The target is a polymerase beta domain protein from the Patescibacteria group, and this sequence may be just one domain of it. The site combines helices, strands and loops, with aromatic and aliphatic side chains alongside charged ones.

Target sequence: MTKSDSLIKSLVAKITDYKPEKVIVFGSLVKGTWSKDSDIDLAIIKKTNQPFYRRAADVRKMLRSRIPLDVFVFTPKEYEEAKKTNELVAEIDRTGRIVYGSAS

The binder is an antibody Fv, starting from: VH: QVQLQQPGAELVRPGASVKLSCKASGYTSPLDYVNWFKQRPDQGLEWIGRIYYFKARKHYNQKFKDKAILTVDRSSSTAYMQLSSLTSEDSAVYYCTRPGFFGPPLVGLPYWGQGTSVTVSS VL: DVVMTQTPLSLPVSLGDQASISCRSSQTLLNKYGIIYLHWYLQKPGQSPKLLIYKASNRASGVPDRFSGSGSGTDFTLKISRVEAEDLGVYFCSQRKGTPITFGGGTKLEIK

Modelled complex:
Amino acid sequence: MTKSDSLIKSLVAKITDYKPEKVIVFGSLVKGTWSKDSDIDLAIIKKTNQPFYRRAADVRKMLRSRIPLDVFVFTPKEYEEAKKTNELVAEIDRTGRIVYGSAS
Amino acid sequence: QVQLQQPGAELVRPGASVKLSCKASGYTSPLDYVNWFKQRPDQGLEWIGRIYYFKARKHYNQKFKDKAILTVDRSSSTAYMQLSSLTSEDSAVYYCTRPGFFGPPLVGLPYWGQGTSVTVSS
Amino acid sequence: DVVMTQTPLSLPVSLGDQASISCRSSQTLLNKYGIIYLHWYLQKPGQSPKLLIYKASNRASGVPDRFSGSGSGTDFTLKISRVEAEDLGVYFCSQRKGTPITFGGGTKLEIK
């Protein structure tokens, strides 16, 4: 098991208590360029009534990662629209690795 | 309502550099991005590039790759464009633009700054 | 680069006339999700461009219903059913399916 696979498994184990619909890893971990100095980039699909700007903080607090996290939390509706209209989200959807939940 | 604030005018000498600012009002997300456009009289609009607040991800029009440098400061909700080695061909109005709010599909560019008029003269 | 060709370059009208502006793209602007990346803007003198129509046919907020857009693929039309004085200015079509984002050369709507 590689270092990156072990890190992903650890994050998934912690994130299941959040009960997301889907978790996607993207960026350097997926590209194979990740190093110990890199962030871990997560896109999380979660049904919630929370405003967008509050969601990531809750996830960071739950995960308590020593490695810096870039966390984006979308509702299912937000994600489906954003992947059609935002080039960064489209890239995440096309190239990201689903590590929790069903494949799209 | 998102508003984009740009300085009105910059007068600069040939060969100099200028750094143009574009400050957004209200909340900005790392997924927000800013496009930059150049408009000369009789030339229409040219896309210079775009920059996301997320890790300063940027995409340049190849025509402007050696002319413009895009940066962002997320803490101040400000995007910057530095133009270098200025010539009379760089005299133009420069606009920053931004998509609609995160979520619903707005694939057009509904939010434009007022534009900065850059005049390059000796 | 996707080339955007607008016609006419100048469109003189009388107030109350119907106006029609054409835009053609060198490549299809319809993507695999059925989204058409063709947008229309109006720029009045001394102002920044204002979004009028997005995705070929959808009016932006606050745009009167006398403005309509149509077309798909590579050929697009903006129509103004009854031109008013506030409609005068330069109209641009634009695409953002690909990069660079490109604009048509503009159509100046002006009084005869």

Every structure here is a model, and every effect on binding comes from computation rather than experiment. Numbering runs sequentially along each chain, not by an antibody scheme. I label binder residues heavy or light, so any other residue is the target's.

At the start, heavy CDR-H1 and CDR-H3 cover F52, F72 and F74, CDR-H2 lies by L88 and the acidic D41, D70, E87 and E91, and light CDR-L1 reaches K84. Each trial is compared with the incumbent, the best design so far.

The first trial, heavy Y27P/L31Y, seems to leave predicted complex formation about where it was. Heavy P27 keeps F52 but gives up Y53. Heavy Y31 still packs on F72 and F74 and keeps the backbone hydrogen bond to N86, but loses the leucine's contacts with L88 and V89. The thinner packing carries no clear cost here, and the starting design stays the incumbent.

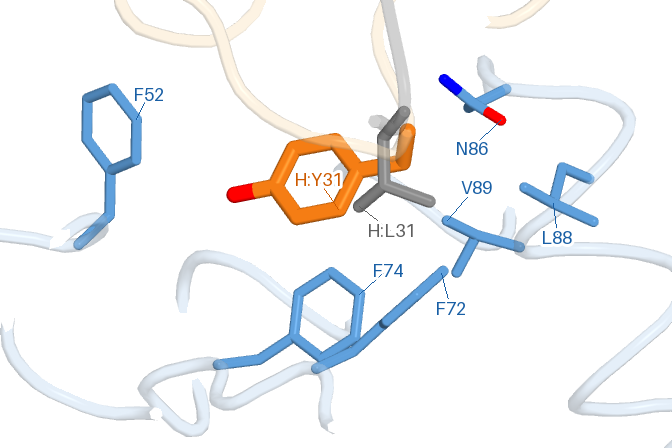
Heavy L31Y near F72, F74, L88 and V89, with the old side chain gray, the new one orange and target residues blue. Each close-up shows one of several predicted models, with close polar atoms joined by dashes; only those that persist from model to model count as bonds in the text.

With heavy F54L, predicted engagement with the target likely fades. The phenylalanine lies against F26, F72, L88, D41 and D70, whereas the leucine variant cannot be placed with confidence. My inference is that this spot needs a broad, flat ring, and hydrophobicity alone is not enough.

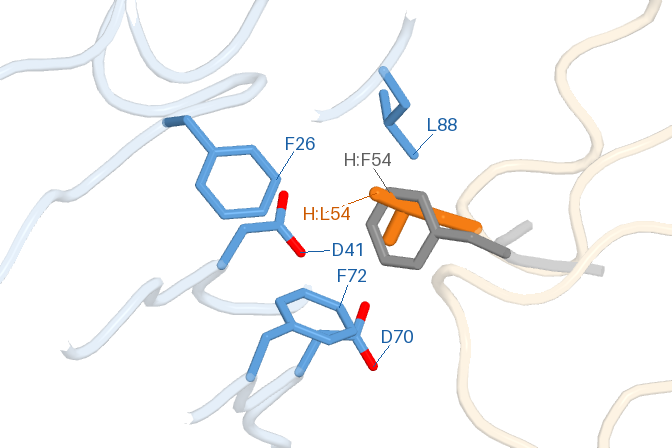
Heavy F54L with F26, D41, D70, F72 and L88.

Owing to heavy K55H, the modelled complex weakens sharply. The lysine forms salt bridges with D41 and D70, and the variant has no reliable pose. Histidine is shorter and mostly neutral, so it probably cannot supply the reach and charge these carboxylates favor.

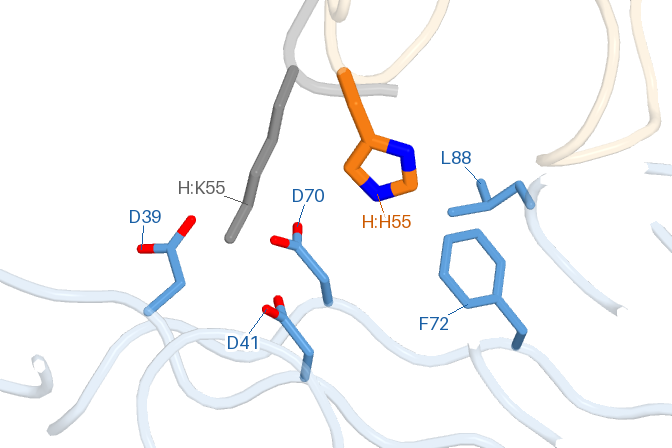
Heavy K55H laid onto the earlier design's pose, near D39, D41 and D70.

Judged against the incumbent, heavy Y33S confers improved predicted binding. The tyrosine only grazes N86, and the serine makes no lasting contact, but heavy F101 now packs on N86. Removing a bulky ring may let CDR-H3 settle closer, an indirect benefit. This replacement is carried forward.

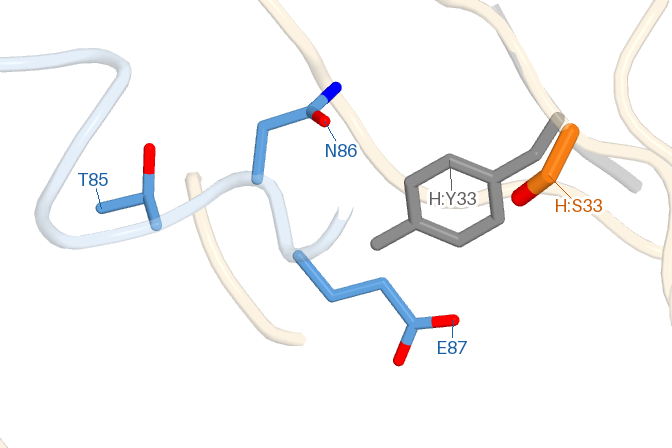
Heavy Y33S beside T85, N86 and E87.

Here's my read on heavy P30L/F101L/P105A: probably a gain in predicted affinity. Heavy L30 keeps the proline's contact with F72 and extends to D70. Heavy L101 holds F52 but lets go of N86, heavy position 105 has no steady contact either way, and heavy L31 loses its backbone hydrogen bond to N86. The longer reach at heavy 30 is a plausible contributor, but this trial cannot separate the replacements. All three enter the incumbent.

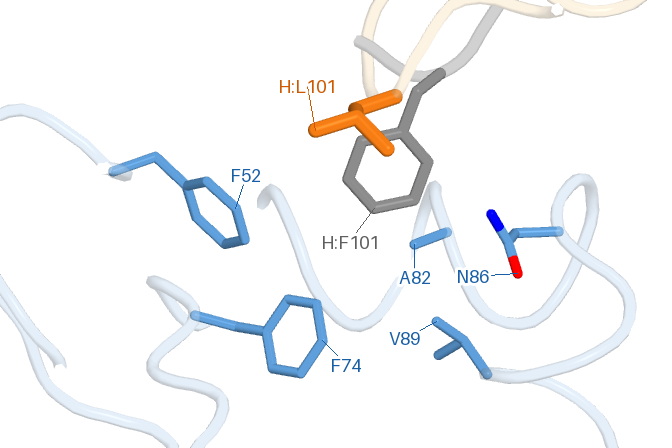
Heavy F101L with F52, F74, A82, N86 and V89.

Relative to that incumbent, heavy G100L seems to leave modelled complex formation unaffected. Neither residue touches the target consistently, so the added hydrophobic bulk apparently has nothing to bury against. The glycine stays.

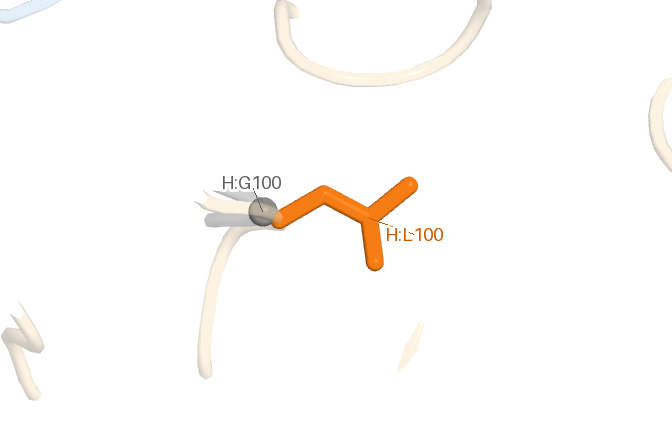
Heavy G100L, with no target residue close enough to draw.

The heavy Y27D/L31Y/F102Y variant's predicted engagement likely falls steeply. Heavy D27 still touches Y53. Heavy Y31 picks up F52 and a backbone hydrogen bond to N86 but loses F72 and L88. Heavy Y102 keeps F52 and E78 while losing F74 and A82, the latter now met by heavy L106. Heavy L31Y was tolerated earlier in different company, so I suspect the new charge, the hydroxyl at heavy 102 or the combination.

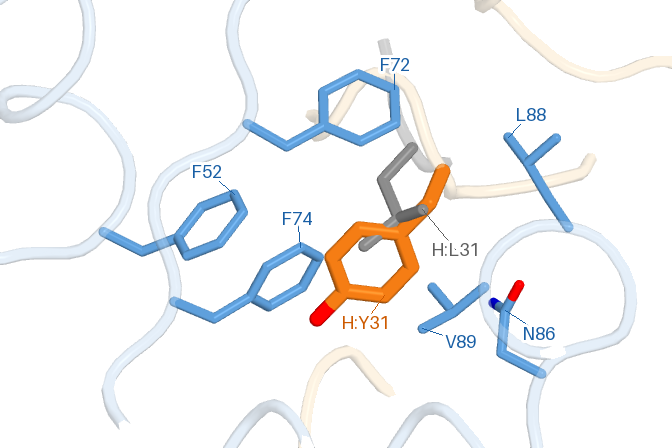
Heavy L31Y among F52, F72, F74, N86, L88 and V89.

With light Y33W, the modelled complex holds about as before. Both rings pack on K84, and the larger one finds no new partner. The incumbent keeps its tyrosine.

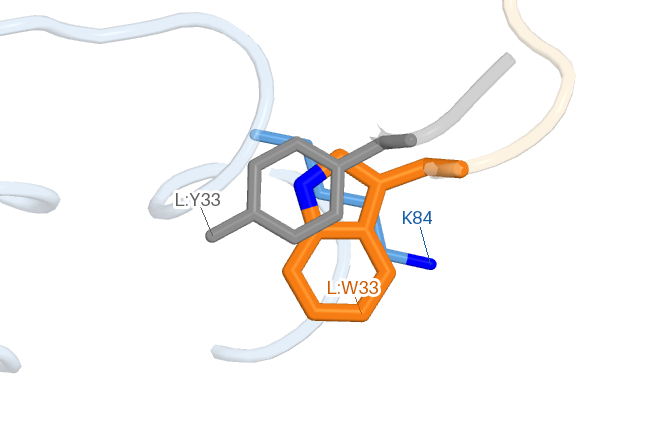
Light Y33W next to K84.

Heavy S29W/K55W with light N31Q confers greatly diminished predicted binding. In the incumbent, heavy S29 and light N31 only brush F52 and K84 respectively, while heavy K55 pairs with D41. The variant yields no trustworthy pose. Losing the lysine's charge would fit the histidine result, though the other replacements may share the blame.

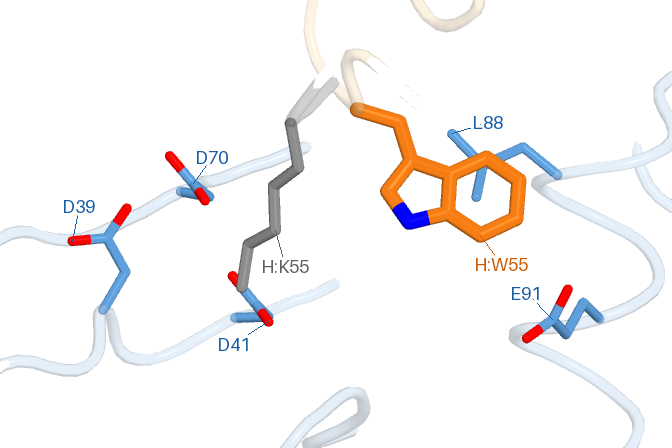
Heavy K55W laid onto the earlier design's pose, near D39, D41 and D70.

My read on heavy L31W/G103Y/P104Q is probably a large loss in predicted affinity. Heavy W31 actually reaches further, adding F26 and I92 while dropping N86. Heavy Y103 trades the glycine's backbone hydrogen bond to E81 for packing on F52 and E78, and heavy Q104 loses the proline's faint touch on E81. Heavy F102 swaps E78 for V89, and heavy R57 ends up near the like-charged K31. The extra bulk may distort the fit, a reminder that more contact need not mean a better interface.

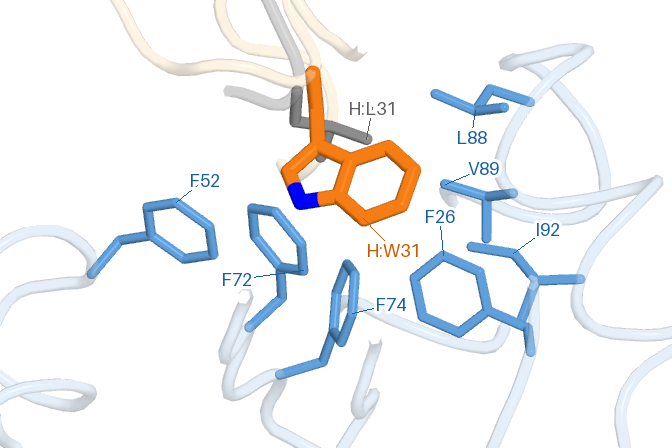
Heavy L31W among F26, F52, F72, F74, L88, V89 and I92.

Heavy L106P with light Y37F seems to favor complex formation in the model. Light F37 gives up the tyrosine's hydrogen bond to the K84 backbone and packs on T85. Light N31 now bonds to that backbone instead, light I35 packs on T85, and heavy K55 gains a salt bridge with D39. Heavy position 106 has no steady contact before or after, so any effect of the proline may come through loop shape. Neither replacement is isolated, and both are carried forward.

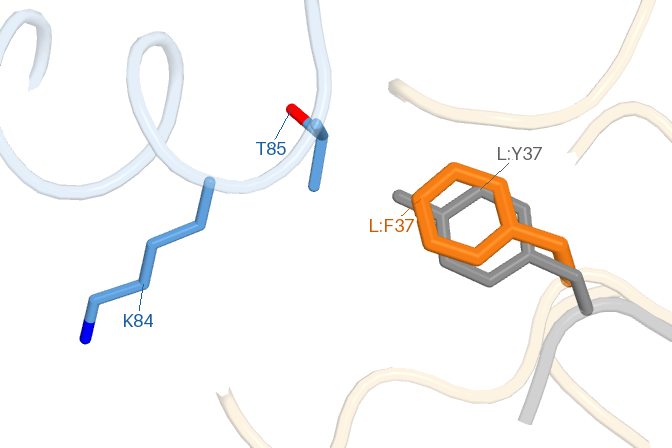
Light Y37F beside K84 and T85.

For heavy S29A with light Y33R/R96K, predicted engagement likely remains steady. Heavy A29 adds Y53 to its F52 contact, light R33 keeps K84 and hydrogen bonds to the K83 backbone, and heavy F102 picks up A82. Against that, light K96 loses the arginine's salt bridge with E87, and light F37 leaves T85. Gains and losses may cancel, and the incumbent stands.

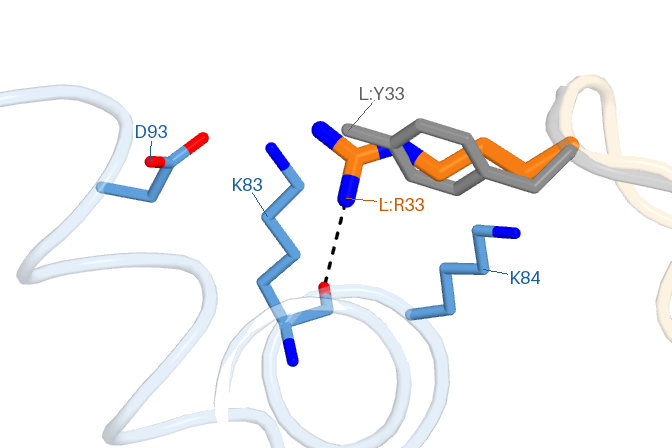
Light Y33R with K83, K84 and D93.

With light G98T, the predicted complex stays much as it was. This CDR-L3 position makes no sustained target contact as either residue, which likely explains the indifference. The replacement is not kept.

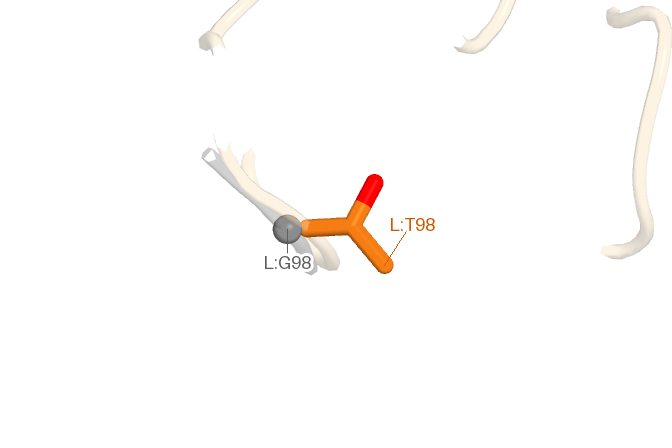
Light G98T, with no target residue near enough to show.

Against the incumbent, heavy L30R/Y52K/F102R confers much poorer predicted binding. Heavy R30 keeps its packing and forms a salt bridge with D70. Heavy K52 forms one with E87, but loses the tyrosine's hydrogen bond there and its packing on L88. Heavy R102 abandons F52, F74 and E78. The pose shifts, with heavy P104 moving onto F52 and F74, heavy L31 leaving F74 and V89, and heavy R57 approaching K31. The new salt bridges apparently cannot pay for the disrupted hydrophobic packing.

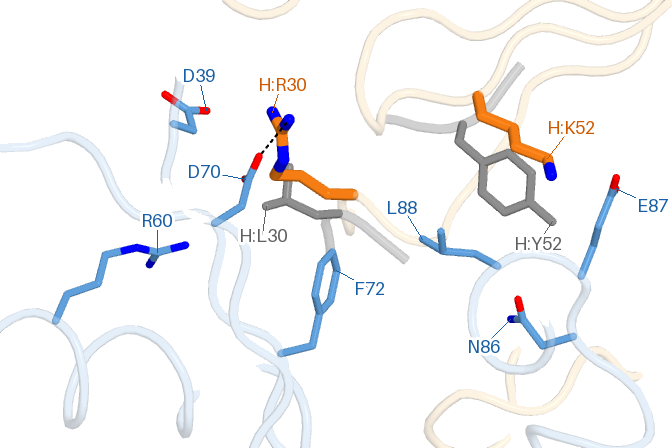
Heavy L30R/Y52K with D39, R60, D70, F72, N86, E87 and L88.

My read on heavy L30V is probably a large loss in predicted affinity. Valine keeps F72 but falls short of D70. Heavy L31 loses V89 and light F37 loses T85, although heavy R74 gains a salt bridge with D70 and heavy F102 gains A82. Like the earlier proline, valine may lack the reach of leucine, but the contacts don't fully explain so big a drop.

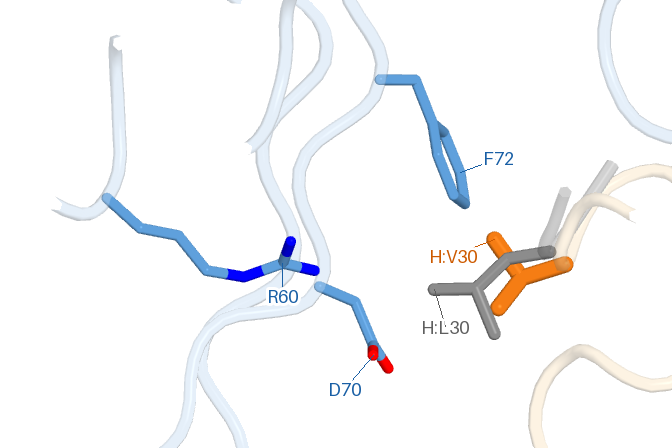
Heavy L30V near R60, D70 and F72.

The best design overall carries heavy P30L/Y33S/F101L/P105A/L106P and light Y37F. Its predicted binding is far better than the starting design's, with moderate confidence in the modelled interface.

Final sequence: VH: QVQLQQPGAELVRPGASVKLSCKASGYTSLLDSVNWFKQRPDQGLEWIGRIYYFKARKHYNQKFKDKAILTVDRSSSTAYMQLSSLTSEDSAVYYCTRPGLFGPAPVGLPYWGQGTSVTVSS VL: DVVMTQTPLSLPVSLGDQASISCRSSQTLLNKYGIIFLHWYLQKPGQSPKLLIYKASNRASGVPDRFSGSGSGTDFTLKISRVEAEDLGVYFCSQRKGTPITFGGGTKLEIK

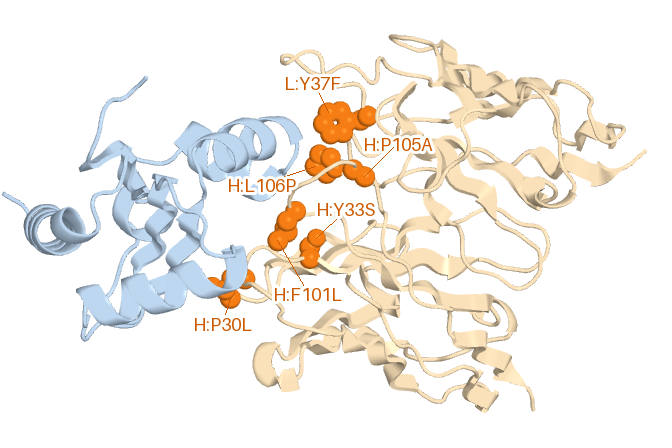
The final complex, with the target pale blue, the binder pale orange and side chains that differ from the start as orange spheres.

For this target, the predictions favor hydrophobic cover over F52, F72, F74, L88 and V89, flanked by basic residues facing the carboxylates. The clearest preferences, each tested alone, are phenylalanine at heavy 54, lysine at heavy 55 for D39, D41 and D70, leucine over valine at heavy 30, and a small serine at heavy 33. With less direct support, they favor keeping leucine at heavy 31, phenylalanine at heavy 102 and tyrosine at heavy 52. In the final model, heavy R50 and light R96 pair with E87, heavy R57 pairs with E91, and light CDR-L1 meets K84 and T85 with nonpolar packing and a hydrogen bond from light N31.

They argue against removing the charge at heavy 55 or trimming heavy 30 or 54. Combinations that crowd the aromatic patch or put charges on it also fare badly, while extra bulk at heavy 100, light 33 or light 98 brings no predicted benefit.